# Minibinder variants against a Chitinophaga MarR family regulator

The target is a MarR family winged helix-turn-helix transcriptional regulator from an unclassified Chitinophaga.

Target sequence: MEKGIDLTPDMYFILRHLWGEQDGCRQQELADKTDKDKASLTKLIDNLEKRVLVRRSVDGEDRRSKRVWLTNDGKNLKQIVYPLALQVVETAEAGVNKEDILRVKETLDQLVSNLRRG

Starting binder sequence: MKKKEKKEKRKEARKVLKIYIKYVKEAKKKGKMDDEQAKIILILAFYLADAISGGEDPEEIYEFAFEVALALQ

Predicted complex (target, then binder):
């Protein structure tokens, strides 16, 4: 079974930022970007490091600070994870034309907006 | 200010999605829900979460969909 990925949604959220523009950033910068306190982020990074998806290094300018890097496995995991998310959407929308899907999404947005007013 | 409002909508959407995931997992454990029912509920909850989040960040769609995929595996 190709689907036995050992990631929590919070670990995925951290990886999403690293896959974007945050690979190699300082751990505090990552905490700020993800709106997580230092302890929570450290625990998530520990879990990712245990899975060999990231590694940490001492910052060259501040030895008390650490940078967080994707490993090769961490970089490659994107190629596995994105198709799983796409498959959920494709299964739900099979046989429905894209204009109808757009209309449903716009209507749901309006319903949510209406309920927030009251 | 607008960034803060967007973050709060995202947090709200995540909380709602987690509620549905927890309910579905417990109902399946008790034998009160089958796999087809779980799939229907969680995929529809994905669209609800996207609407609650405001739908302005295309990457949020992938995050919600991934969370549903994990729950369905």
């Amino acid at each position: 079974m190709e689907k036995g990925i050992d990631l929590t949604p919070d670990m995925y959220f951290i990886l999403r930022h690293l896959w974007g523009e945050q690979d190699g950033c300082r751990q505090q910068e990552l905490a700020d970007k993800t709106d997580k306190d230092k302890a929570s982020l450290t625990k998530l990074i520990d879990n990712l490091e245990k899975r060999v998806l990231v590694r940490r290094s001492v910052d060259g300018e501040d030895r008390r600070s650490k940078r967080v890097w994707l490993t090769n496995d961490g970089k490659n995991l994107k190629q596995i994870v994105y198709p799983l998310a796409l498959q959920v959407v494709e299964t739900a929308e099979a046989g429905v034309n894209k204009e109808d899907i757009l209309r449903v999404k716009e209507t749901l947005d309006q319903l949510v907006s209406n309920l927030r007013r009251g | 200010m607008k960034k803060k409002e967007k973050k709060e909508k995202r947090k709200e959407a995540r909380k709602v999605l987690k509620i549905y995931i927890k309910y579905v997992k417990e109902a399946k454990k008790k034998g009160k829900m089958d796999d087809e029912q779980a799939k229907i509920i969680l995929i529809l909850a994905f669209y609800l979460a996207d609407a609650i989040s405001g739908g302005e960040d295309p990457e949020e769609i992938y995050e919600f969909a991934f969370e549903v995929a994990l729950a369905l595996q």

All structures here are predicted, and every binding outcome is computed from their interfaces rather than measured.

## K11->N

Binder K11, in helix 1, packs against target D35 and forms a salt bridge with it. Variant K11->N, scored against the target, shows essentially no change in predicted affinity. The shorter, neutral asparagine only grazes D35, so this particular salt bridge appears dispensable. The starting design remains the running best.

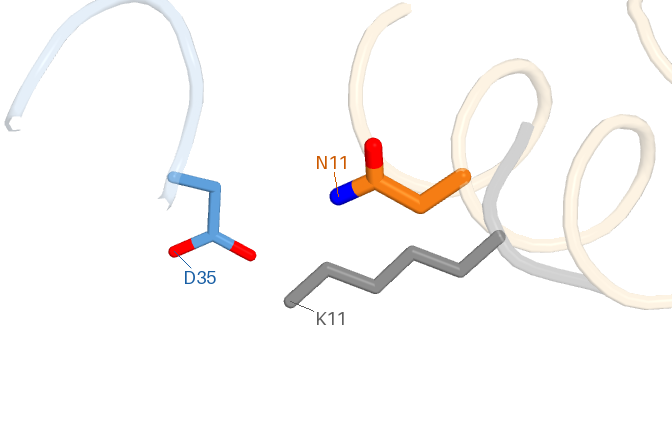
K11->N beside target D35, with the old side chain in gray, the new one in orange and target residues in blue. Here and below, any dashes link polar atoms that lie close in one sampled model; the text goes by what most predictions agree on, which may be fewer bonds.

## A51->Y/E59->V

Binder A51, in helix 2, rests against target L108, while E59, in helix 3, contacts target R16 and hydrogen bonds to Y82. Together, the mutations sharply decrease predicted affinity. The variant has no reliable modelled pose. Tyrosine may be too large for the space beside L108, and valine gives up a charge suited to R16, but either could be responsible. Neither is kept.

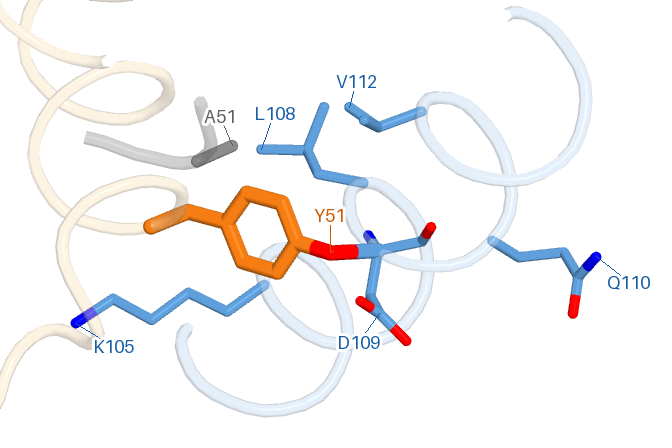
A51->Y near target K105, L108, D109 and V112.

## E12->Y/R14->V

In binder helix 1, E12 forms a salt bridge with target R116, and R14 forms one with target D10. Following E12->Y/R14->V, the binder is predicted to bind far more weakly. It cannot be placed on the target with confidence. Losing both charge pairs is a plausible cause, as is valine's poor fit to helices. The pair is discarded.

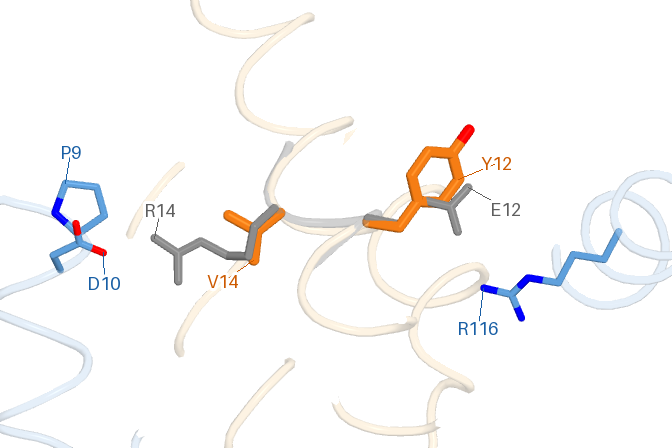
E12->Y/R14->V with target P9, D10 and R116.

## I61->F

Binder I61, in helix 3, makes no consistent contact with the target. Variant I61->F shows a gain in predicted affinity. The phenylalanine reaches target V89 and K105, probably burying nonpolar surface on the valine and the lysine's hydrocarbon stem that isoleucine leaves uncovered. This variant becomes the running best.

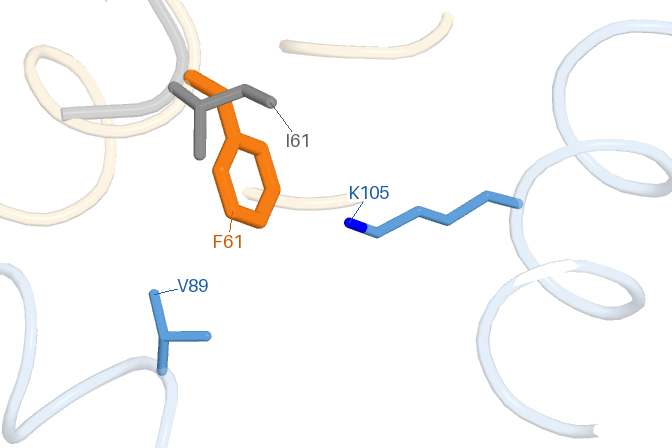
I61->F with target V89 and K105.

## L48->K

Binder L48, in helix 2, only brushes target V112. Within the binder, the L48->K change greatly decreases predicted affinity. No dependable pose emerges. So light a contact hardly explains the loss; the leucine may support the binder's own fold, or the charge may be unwelcome near a nonpolar surface. L48 stays.

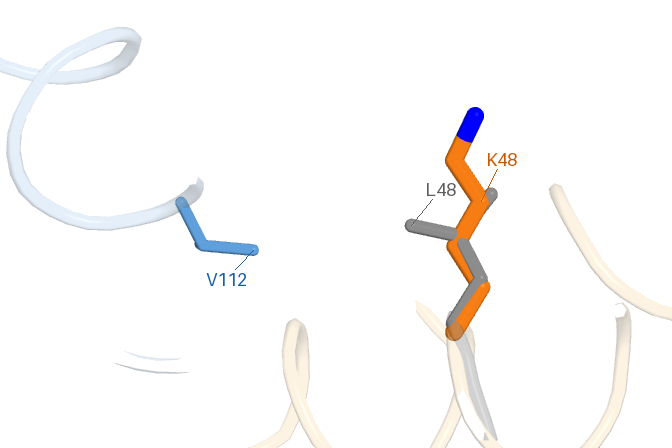
L48->K near target V112.

## K9->R/F46->M

Binder K9, in helix 1, lies against target R116 despite their shared positive charge, and F46, in helix 2, packs against target V88 and V89. Following K9->R/F46->M, the binder is predicted to bind more strongly. Both new residues keep the same partners, so the contacts do not explain the gain. Flexible methionine might fit the valines better, or arginine might stack with R116. Both mutations enter the running best.

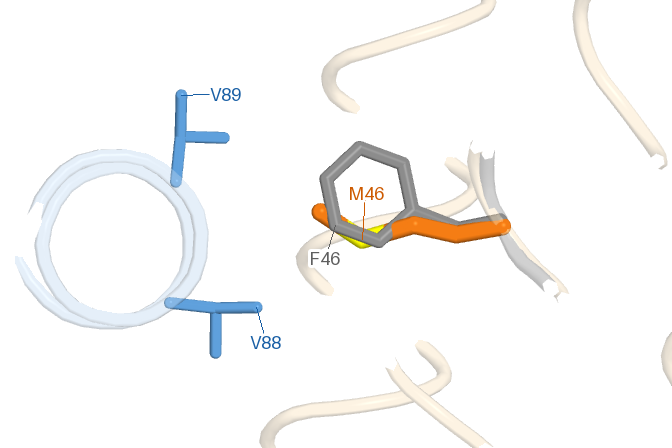
F46->M with target V88 and V89.

## Q73->D

Q73, the binder's last residue, lightly touches target G4 and L84. Variant Q73->D leaves predicted affinity about the same. The aspartate contacts target E2 and K3 and hydrogen bonds to the K3 backbone. Contacts between two chain ends may be too mobile to add much. The running best is unchanged.

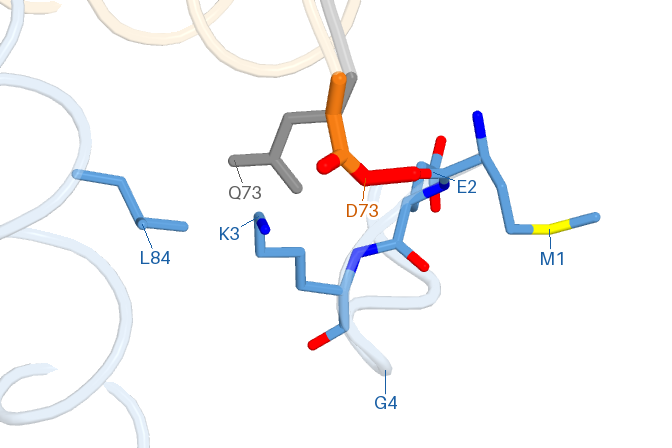
Q73->D with target M1, E2, K3, G4 and L84.

## E63->K

Binder E63, in helix 3, packs against target Y12, F13 and R16, forming a salt bridge with the arginine. The E63->K change increases predicted affinity. The lysine lies along target P9, D10 and F13 and pairs with D10, although it also nears the positive K36. Elsewhere, binder K3 and R10 gain salt bridges to target D35, R10 moves away from target R16, and binder Y62 loses target A85. Better charge matching around D10 and D35 probably outweighs the lost contacts. K63 joins the running best.

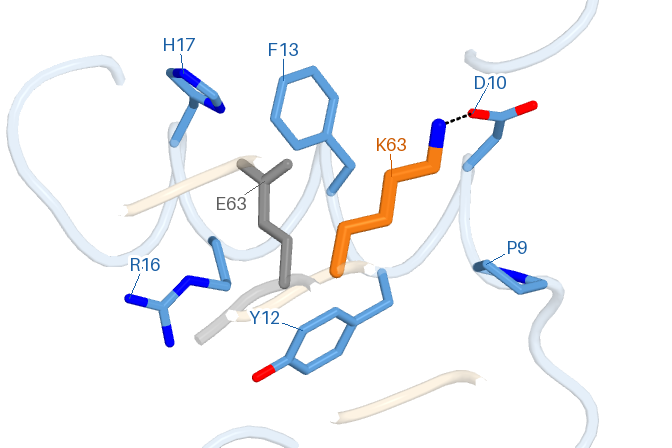
E63->K among target P9, D10, Y12, F13 and R16.

## I52->E

Binder I52, in helix 2, hydrogen bonds through its backbone to target R116. Following I52->E, the binder is predicted to bind more weakly. Although glutamate could in principle pair with R116, it only skims that residue and V112, and the salt bridge from binder E12 to R116 disappears. Isoleucine may hold this end of the helix in a better position, and it is retained.

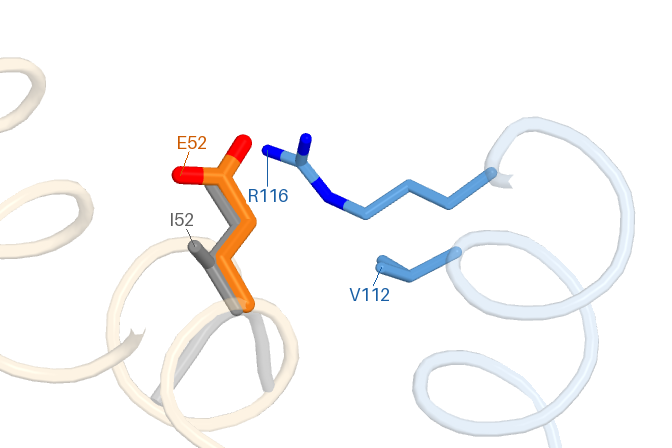
I52->E near target V112 and R116.

## A65->L

Binder A65, in helix 3, sits against target A85. Variant A65->L shows a large loss in predicted affinity. Leucine touches target A85, V88 and V89, but binder R10 loses its salt bridge to target D35, and binder E59 loses target H17. The larger side chain probably wedges the helices apart, so its added contacts come at the expense of the overall fit. The mutation is dropped.

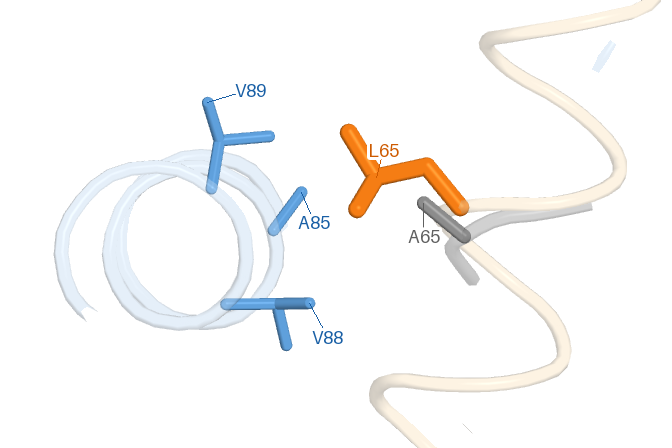
A65->L against target A85, V88 and V89.

## K3->S/A65->K

Binder K3, in helix 1, forms a salt bridge with target D35, and A65 contacts target A85. These changes greatly decrease predicted affinity. S3 has no lasting target contact, though binder K7 takes over the pairing with D35. K65 touches target V89 instead of A85, while binder Y47 loses target A92 and binder E59 loses target F13. The mutations are not tested separately, but crowding at 65 would fit the leucine result too. Neither is carried forward.

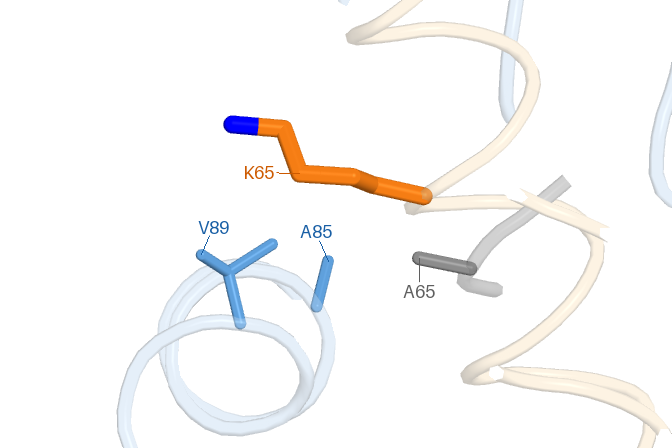
A65->K with target A85 and V89.

## F66->Y/E67->I

In binder helix 3, F66 packs against target L7, P9, Y12 and V81, and E67 touches P9. Following F66->Y/E67->I, the binder is predicted to bind about as strongly as before. Tyrosine keeps most of the ring contacts and hydrogen bonds to the L7 backbone, while isoleucine stays on P9. Binder K3 loses its salt bridge to target D35, so small gains and losses may cancel. The running best stands.

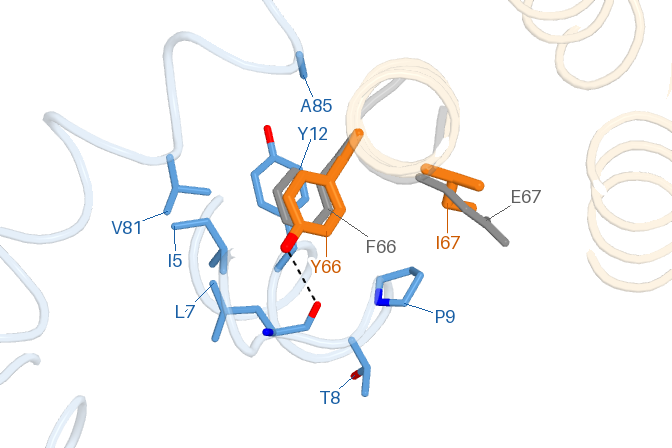
F66->Y/E67->I with target L7, P9, Y12 and V81.

## G54->A/L70->G

Binder G54, in the loop after helix 2, grazes target D109, and L70, in helix 3, grazes target L7. Variant G54->A/L70->G shows a large loss in predicted affinity. Its pose is uncertain, and such faint contacts offer little explanation. The binder's shape may suffer, since loops often need glycine's backbone freedom whereas helices are destabilized by it. Both mutations are set aside.

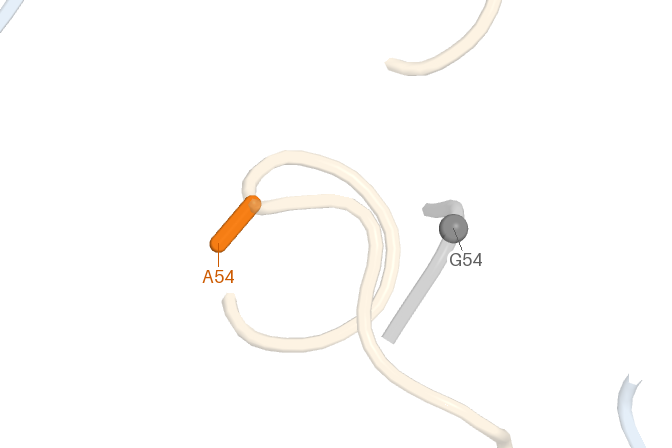
G54->A laid onto the earlier design's pose, with no target residue close enough to draw.

## R9->K/E60->D

Binder R9 sits near the like-charged target R116, and E60, in helix 3, has only slight contact with target F13. The R9->K/E60->D change decreases predicted affinity. K9 packs against R116, D60 still scarcely reaches F13, and binder R14 gains a salt bridge to target D10, none of which explains the decline. A preference for arginine at 9 would agree with the earlier K9->R/F46->M result, but aspartate's low helix propensity could also be the cause. R9 and E60 remain.

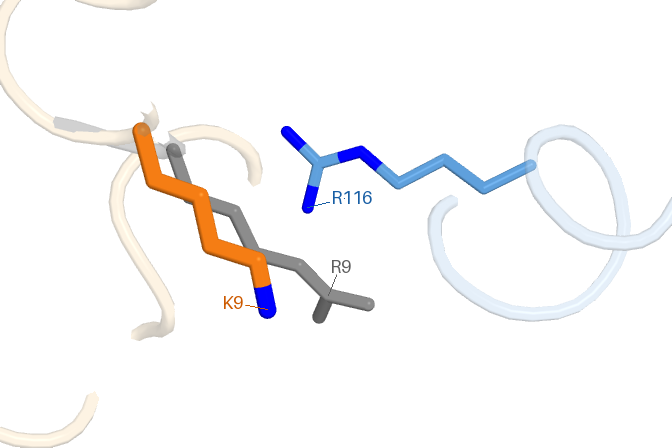
R9->K beside target R116.

## F66->G

The ring of binder F66 lies among target L7, P9, Y12 and V81. Following F66->G, the binder is predicted to bind more weakly. Glycine makes only glancing contact with target Y12, V81 and A85. Helix 1 also changes partners: binder K3 and R10 lose target D35, and binder R14 approaches target F13 and R16. Removing the ring probably empties a hydrophobic site and loosens helix 3. F66 is kept.

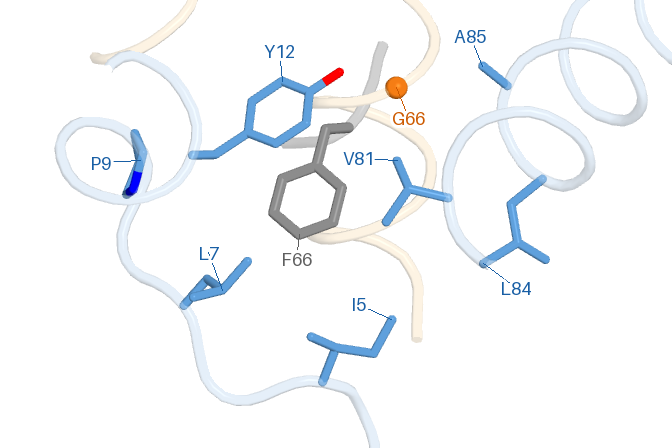
F66->G among target L7, P9, Y12, V81 and A85.

## E60->L/K63->R

Binder E60 just reaches target F13, while K63 contacts target P9, D10 and F13, pairing with D10 near the positive K36. Variant E60->L/K63->R shows a gain in predicted affinity. Leucine packs against F13, and arginine keeps P9, F13 and the D10 salt bridge without the close approach to K36. Binder K6 replaces K3 at target D35, binder R14 nears target K36, and binder F66 loses target V81. Better coverage of F13 and a better placed charge may both contribute. This variant becomes the running best.

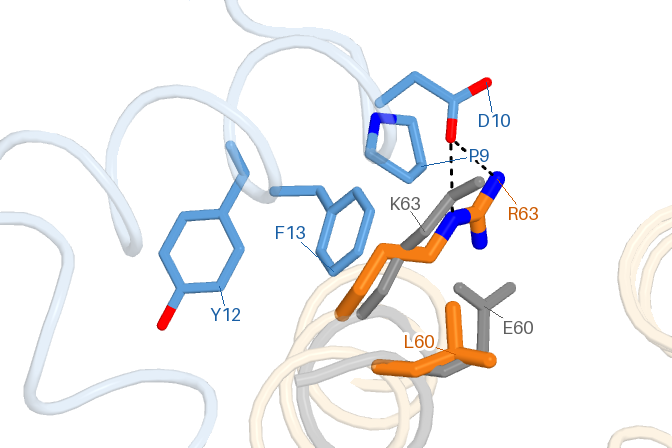
E60->L/K63->R with target P9, D10, Y12 and F13.

## The final design

The best design overall carries K9->R/F46->M/E60->L/I61->F/E63->R. It is predicted to bind far more strongly than the starting design, with a confidently modelled interface.

Final binder sequence: MKKKEKKERRKEARKVLKIYIKYVKEAKKKGKMDDEQAKIILILAMYLADAISGGEDPELFYRFAFEVALALQ

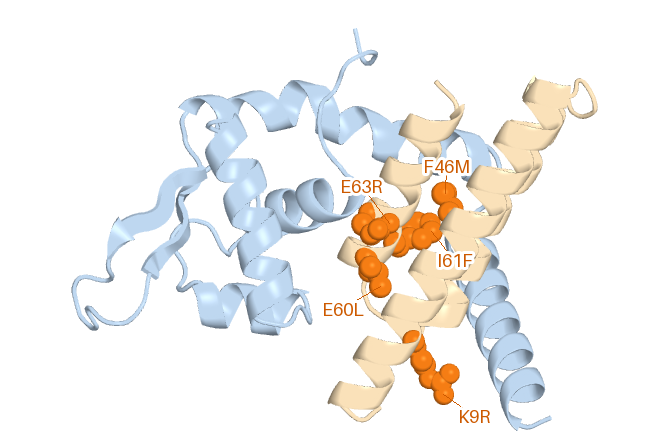
The final complex, with the target in pale blue, the binder in pale orange and side chains that differ from the start as orange spheres.

## What this target wants from a binder

The predictions favor close nonpolar packing by binder helices 2 and 3. Binder I43, M46 and F61 cover target V88 and V89, Y62 lies across target A85 and L86, and Y47 contacts target A92, E93 and K105. An aromatic ring helps at 61 and also suits 66, where phenylalanine or tyrosine meets target L7, P9 and Y12. Position 65 appears to need a small residue opposite target A85. Leucine at 60, against target F13, and methionine at 46 are favored only as parts of paired mutations.

Around this core, the models favor a positive side chain at 63 to pair with target D10. The final design also places K6 and R10 at target D35, E59 at target R16, and E12 and R9 at target R116. The lysine serving D35 varies among designs, and K11 is replaceable.

The predictions argue against bulk at 65, lysine at 48, glutamate at 52 and glycine at 66. Paired losses also urge caution with changing A51 and E59, the charges at 12 and 14, G54 and L70, or R9 and E60 to lysine and aspartate. New contacts alone do not ensure a predicted gain: they seem to help when they cover available surface without upsetting the fit of the helices.